Client: Which surface of bacterial Ribonuclease D does this 92-residue minibinder cover?

Target sequence: MIETDDALASLCEAVRACPAIALDTEFVRTRTYYPQLGLIQLFDGADVALIDPLGITDWSPLKAVLRDTGITKISSRGQRRSGSVS

Starting binder: EYYRLKIFDIDDLLVVLIGSERGGAEFLIIDAEKGNLYFIDIRVKNGELTIDELFDSSREPALTESELLSIIKKAIKKSKVVLFDEEEEEEQ

Structure prediction before any mutation:
């Protein structure tokens, strides 16, 4: 579990060498007064990292990975909103 | 086979379409400057987009739901991404 800025930065540094990653998110389905807990899942081709956003205050390493065109970013769930119905 | 994530820059925010299905979609928004992250499920029904679920990592006042929805609408228009309305299957 990635729960600190340092751990996230280390993960993202290692990921910069990967040709592709898969990214997904998870909610806890509640309708409460307070923000709901969620997780980010990142698969680097070998291992899954779980990122707990409540422990992170610096998202710039992840933003850099997502903007790195040398790393293919894929959806594990697919994006089926192509407009093929309309 | 794989499906590439759709990633957008809106007002210095990084907006990521994680996945979509009929009637809804899931977005991740990163505000790296403020250190905020948002997980957002939207619903598409009757020609409207509304927020169904929201996670906000900030402990201080952050973007409101109205502001987040506006950002998502900009990303959709800029990219010409088509989201299916929950009711759109009618009327062959």
């Amino acid at each position: 579990m990635i729960e600190t800025d340092d751990a996230l930065a280390s993960l993202c540094e290692a990921v910069r060498a990967c040709p592709a990653i898969a990214l997904d998110t998870e909610f806890v389905r509640t309708r409460t007064y307070y923000p709901q807990l969620g997780l980010i899942q990142l698969f680097d081709g070998a291992d899954v990292a779980l990122i707990d956003p409540l422990g992170i205050t610096d998202w710039s390493p992840l933003k850099a990975v997502l903007r790195d065109t040398g790393i293919t970013k894929i959806s594990s769930r697919g994006q089926r909103r192509s407009g093929s119905v309309s | 086979e794989y499906y590439r994530l759709k990633i957008f820059d809106i007002d210095d925010l990084l907006v990521v379409l994680i996945g979509s299905e009929r009637g809804g979609a899931e977005f991740l928004i990163i505000d790296a400057e403020k250190g905020n992250l948002y997980f957002i499920d939207i619903r598409v029904k009757n020609g409207e987009l509304t927020i169904d679920e929201l996670f906000d990592s900030s402990r201080e006042p952050a973007l409101t739901e109205s502001e987040l929805l506006s950002i998502i609408k900009k990303a959709i228009k800029k990219s010409k991404v088509v989201l299916f309305d929950e009711e759109e299957e009618e009327e062959q």

Consultant: It lies across target strands bearing L23, T25, F27, I40 and K73, and a helical stretch with P53, W59, L62, L66 and R67. Much of this surface is hydrophobic, with basic residues alongside. Every structure and binding outcome here is a prediction, with nothing measured.

Client: Take the binder swaps Y3N, D9Y and S57A. How does that mutant compare with the parent sequence, meaning the best so far?

Consultant: Predicted binding is about the same, so the parent sequence stays. N3 loses tyrosine's packing on target G78 and Q79 but keeps the backbone hydrogen bond to S75, which needs no particular side chain. Y9 replaces a salt bridge to target R67 with a hydrogen bond and packing, and A57 settles against target P53.

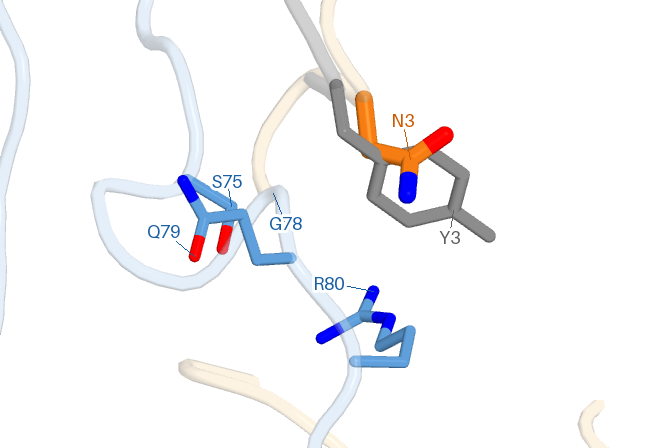
Y3N beside target S75, G78 and Q79, with the old side chain gray, the new one orange and target residues blue. Each close-up shows one of several predicted models, with close polar atoms joined by dashes; the description keeps to bonds found in a majority of the models.

Client: What about Y3F, F39I and E53R?

Consultant: This mutant is predicted to bind more tightly and becomes the parent sequence. F3 retains just the backbone bond to target S75. I39 still rests on target T25, F27 and G38, but no longer on L39 and I40. R53 stays against target F27, losing glutamate's salt bridge to R29 and hydrogen bond to Q36. These losses don't explain the gain, and no single swap can be credited.

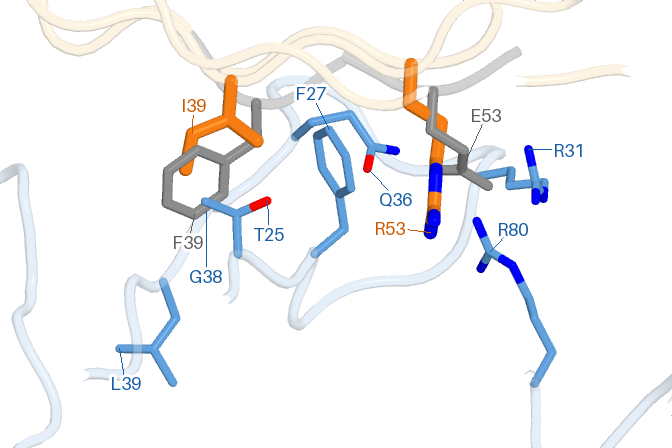
F39I and E53R near target T25, F27, Q36 and G38.

Client: And F3Y, E21T and R59K on that new parent sequence?

Consultant: Predicted binding hardly moves, so none is kept. Restoring tyrosine at binder position 3 recovers packing on target G78, which suggests that removing its hydroxyl was not decisive earlier. Binder positions 21 and 59 are marginal to the interface before and after.

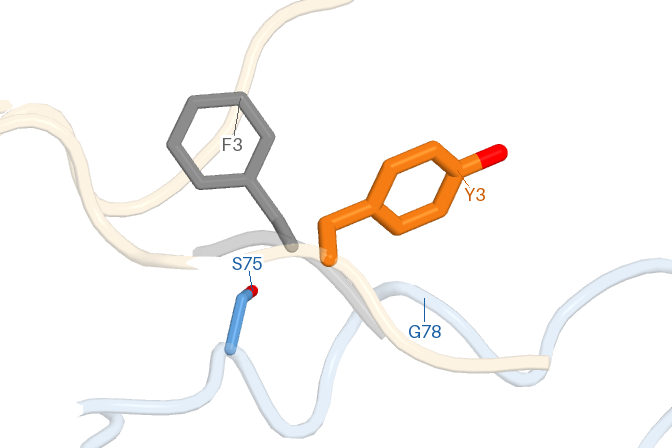
F3Y beside target S75 and G78.

Client: How do L5V, E21Y and A32V fare?

Consultant: The mutant is predicted to bind about as well as the parent sequence. The shorter V5 lets go of target L23 and S75 while keeping its backbone bond to K73. V32 reaches target W59, S60 and K63, where alanine only grazed K63, so gains may offset losses. Y21 finds no lasting partner.

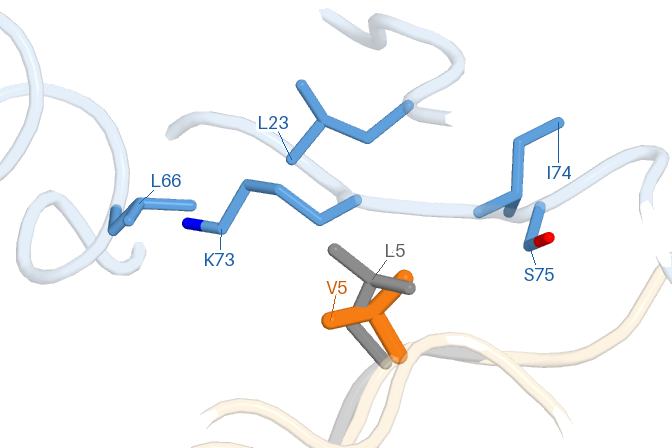
L5V among target L23, K73, I74 and S75.

Client: What happens with E1K, D9R and R59V?

Consultant: That mutant is predicted to bind far more weakly. Binder D9 formed a salt bridge with target R67, and R9 puts a positive charge beside it instead. Repulsion is the likeliest cause, since tyrosine was tolerated there. The other swaps sit at the fringe, though they can't be cleared.

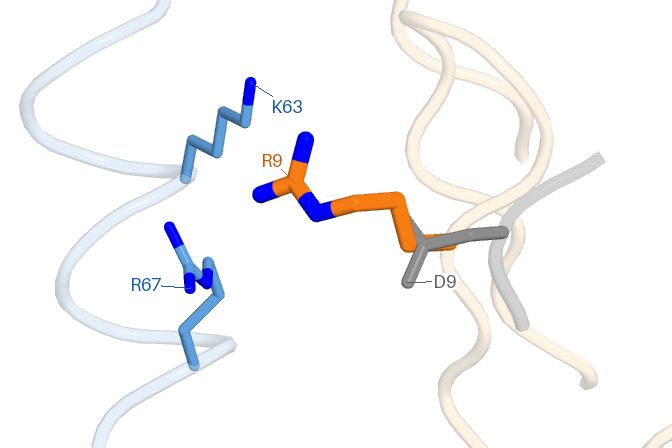
D9R near target K63 and R67.

Client: Suppose the swaps are I7M, D9L and F55Y.

Consultant: Expect much the same binding. L9 gives up the salt bridge and only brushes target R67, so avoiding a positive charge seems more important here than supplying a negative one. M7 adds target K73 to its L66 contact, while Y55 keeps most of phenylalanine's packing but loses target L54.

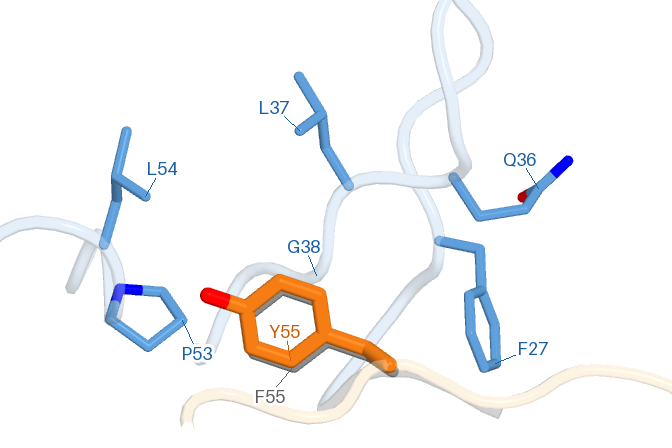
F55Y against target F27, L37, P53 and L54.

Client: What do L5V, I18L and G23S do?

Consultant: They leave predicted binding level with the parent sequence. V5 again releases target L23, but L18 now touches it, perhaps compensating, and preserves isoleucine's contacts with target T25 and S75. Binder position 23 has no stable contact as glycine or serine.

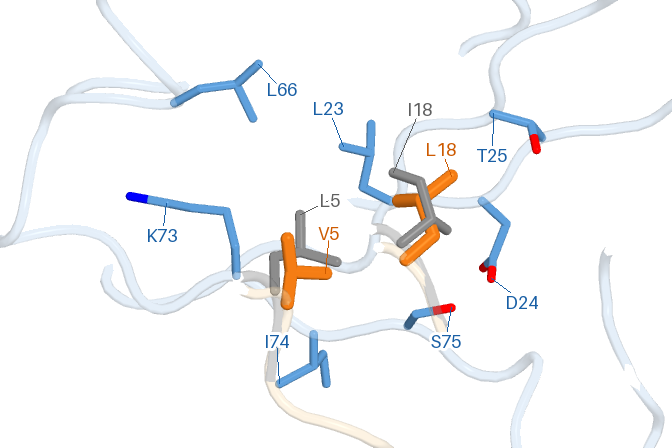
L5V and I18L around target L23, T25, K73 and S75.

Client: And Y2E, F3W and F55Y together?

Consultant: No real change in binding is predicted. E2 abandons tyrosine's packing on target I74 and S76, which therefore looks dispensable. W3 maintains the backbone bond to target S75. Y55 slips off target F27 and L54 but still covers L37, G38 and P53.

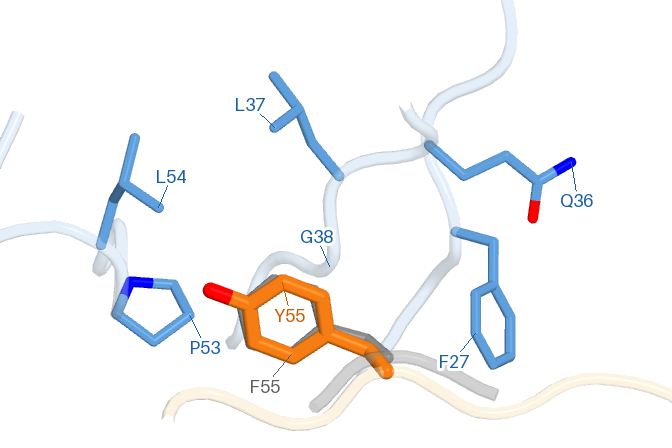
F55Y near target F27, L37, G38 and P53.

Client: How about F3Y, L5V and G24R?

Consultant: This mutant is predicted to bind neither more tightly nor more weakly. Y3 and V5 preserve the backbone bonds to target S75 and K73, and binder I18 picks up target L23 as V5 leaves it. R24, like the glycine before it, makes no sustained contact.

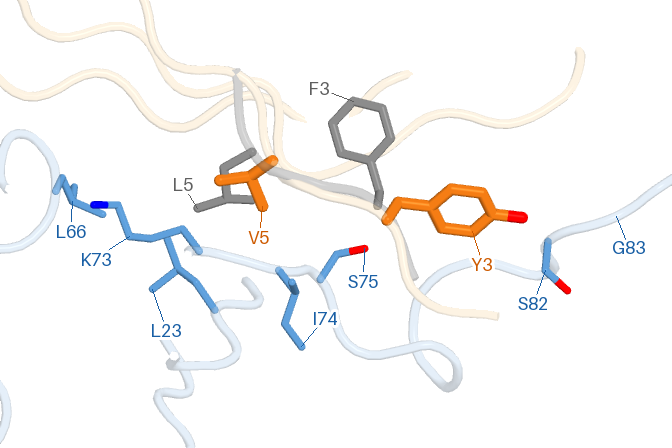
L5V and F3Y along target L23, K73, I74 and S75.

Client: What comes of E21W, I30S and I39Q?

Consultant: The mutant is predicted to bind more weakly, and the parent sequence stands. S30 loses isoleucine's hold on target L62 and touches K63 instead. Q39 leaves target G38 and hydrogen-bonds to the backbone of target E26 and L39. Two hydrophobic strand residues have turned polar, and the new bonds may not repay the cost of shedding water, though their effects can't be separated. W21 remains peripheral.

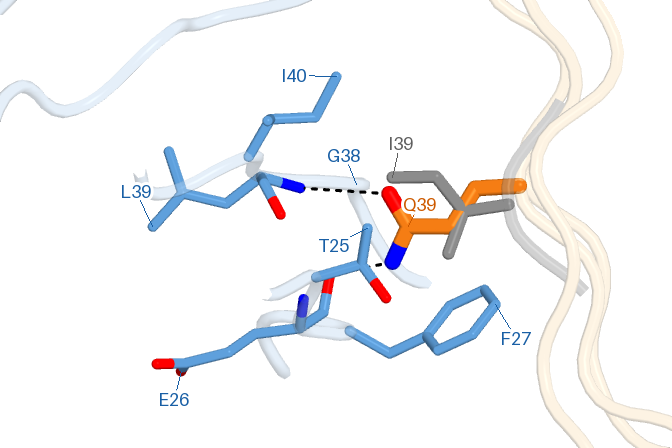
I39Q among target T25, E26, F27, G38 and L39.

Client: What of R4E, E26Y and D41N?

Consultant: Modelled binding is essentially unchanged. Y26 forfeits glutamate's hydrogen bond to target T25 and salt bridge to R77, so neither appears essential. N41 leans on target F27 as aspartate did, and binder position 4 only skims the target with either charge.

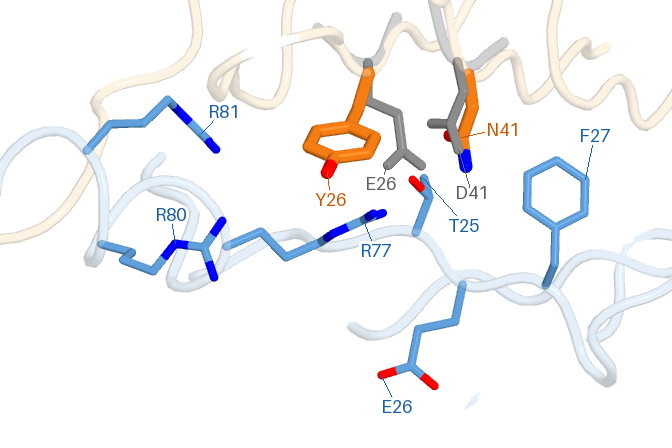
E26Y and D41N near target T25, F27 and R77.

Client: And R4A, L37A and F55L?

Consultant: The prediction is again comparable binding. Binder A37 loses target I40 but stays on W59, and A4 remains marginal. L55 holds target F27, L37, G38 and P53, dropping L54, so a sizeable aliphatic side chain can apparently stand in for the ring.

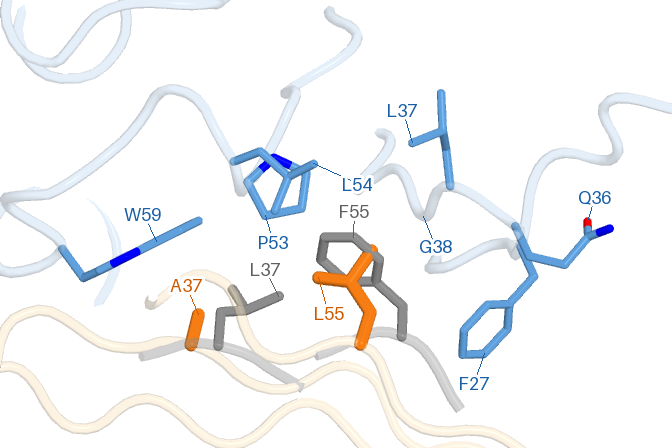
F55L and L37A beside target F27, P53 and W59.

Client: Where do E1S, E21Y and N36I lead?

Consultant: To a mutant predicted to bind more tightly, so all three enter the parent sequence. The new residues merely graze the target, as the old ones did: S1 at Q79, Y21 at R81 and I36 at W59. Binder S57 gains target P53, while binder I18 loses T25. The contacts offer no clear explanation, and E21Y brought no gain with different companions earlier.

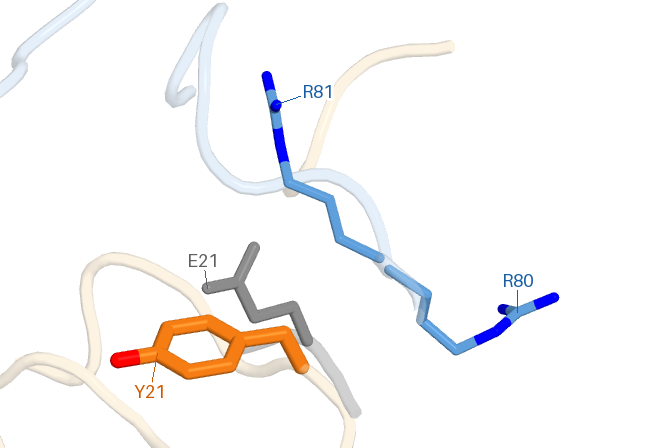
E21Y near target R80 and R81.

Client: From there, what about F3Q, E26Q and L37K?

Consultant: This one is predicted to bind much more weakly. Binder L37 sat on target I40 and W59, whereas K37 leaves both for P53, and binder I30 loses target L62 too. A charge at this hydrophobic patch is the main suspect, since alanine was tolerated, but it wasn't tried alone. Q3 loses target G78 but keeps its S75 bond, and Q26 still bonds to target T25.

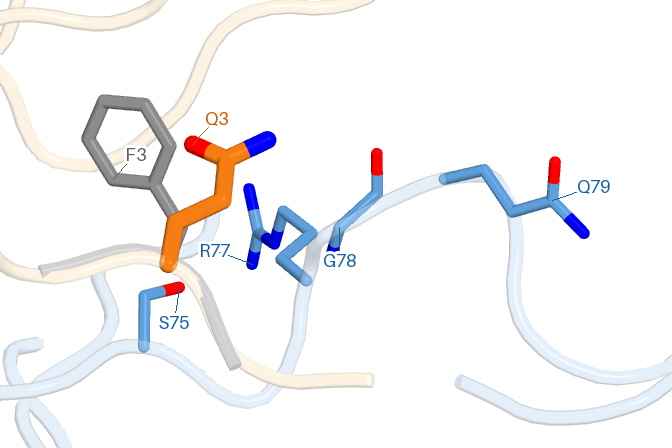
F3Q beside target S75, G78 and Q79.

Client: How do D12E, L37V and I40F compare?

Consultant: Predicted binding roughly matches the parent sequence. V37 exchanges target I40 for P53 while staying on W59, consistent with a preference for nonpolar side chains there. E12 and F40, like their predecessors, make only glancing contact with target K63 and F27 respectively.

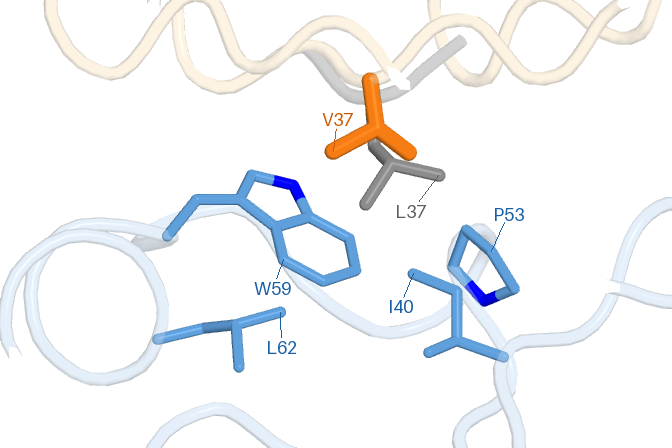
L37V among target I40, P53 and W59.

Client: And L5Y, A32I and F55A?

Consultant: That mutant is predicted to bind more weakly and is set aside. A55 loses target L37, G38, P53 and L54, touching F27 and Q36 instead, and is probably too small where tyrosine and leucine sufficed. Y5 adds target L66 and a hydrogen bond to the L23 backbone, and I32 moves from target S60 to W59 and K63. However, binder L14 and I30 lose packing on the target helix, so the bulkier swaps may share the blame.

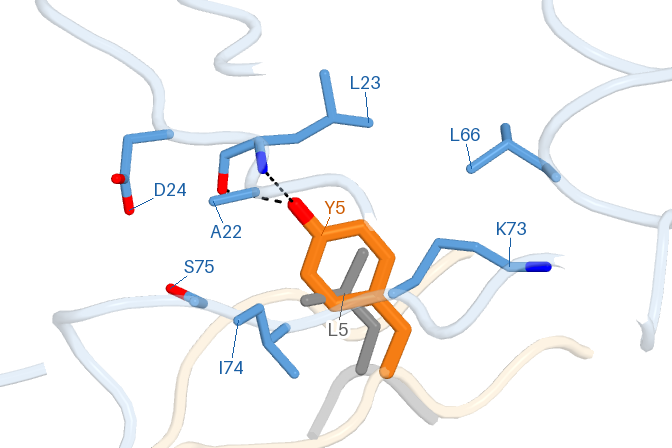
L5Y among target L23, L66, K73 and I74.

Client: Which design comes out best overall?

Consultant: The one carrying E1S, Y3F, E21Y, N36I, F39I and E53R. It is predicted to bind far more tightly than the starting design, with a confidently modelled interface.

Final binder: SYFRLKIFDIDDLLVVLIGSYRGGAEFLIIDAEKGILYIIDIRVKNGELTIDRLFDSSREPALTESELLSIIKKAIKKSKVVLFDEEEEEEQ

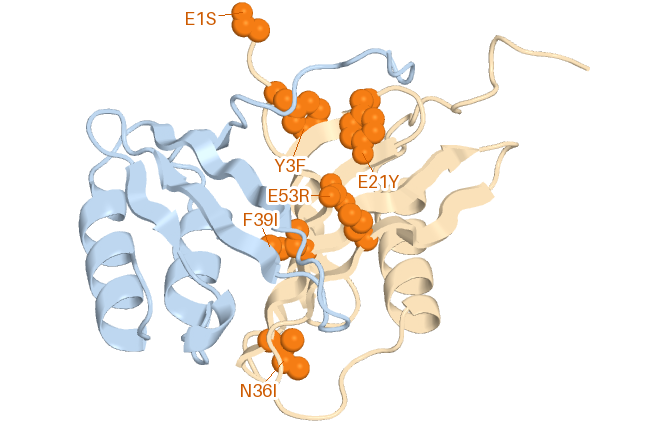
The final complex, with the target pale blue, the binder pale orange and side chains that differ from the start as orange spheres.

Client: So what does this target want from a binder?

Consultant: The predictions favor hydrophobic coverage along the binder's strands: isoleucine at 39 against target T25 and F27, isoleucine at 30 against L62, a nonpolar residue at 37 against W59, and phenylalanine, tyrosine or leucine at 55 against target L37, G38 and P53. Binder L14 lies on the target helix, though it was never varied. Binder positions 3 and 5 supply backbone bonds to target S75 and K73, with varied side chains tolerated at 3 and leucine or valine at 5. Facing target R67, position 9 can be acidic or neutral.

The predictions disfavor arginine at binder position 9, lysine at 37, polar residues at 30 and 39, and alanine at 55. Each came with other swaps, so those warnings remain inferences.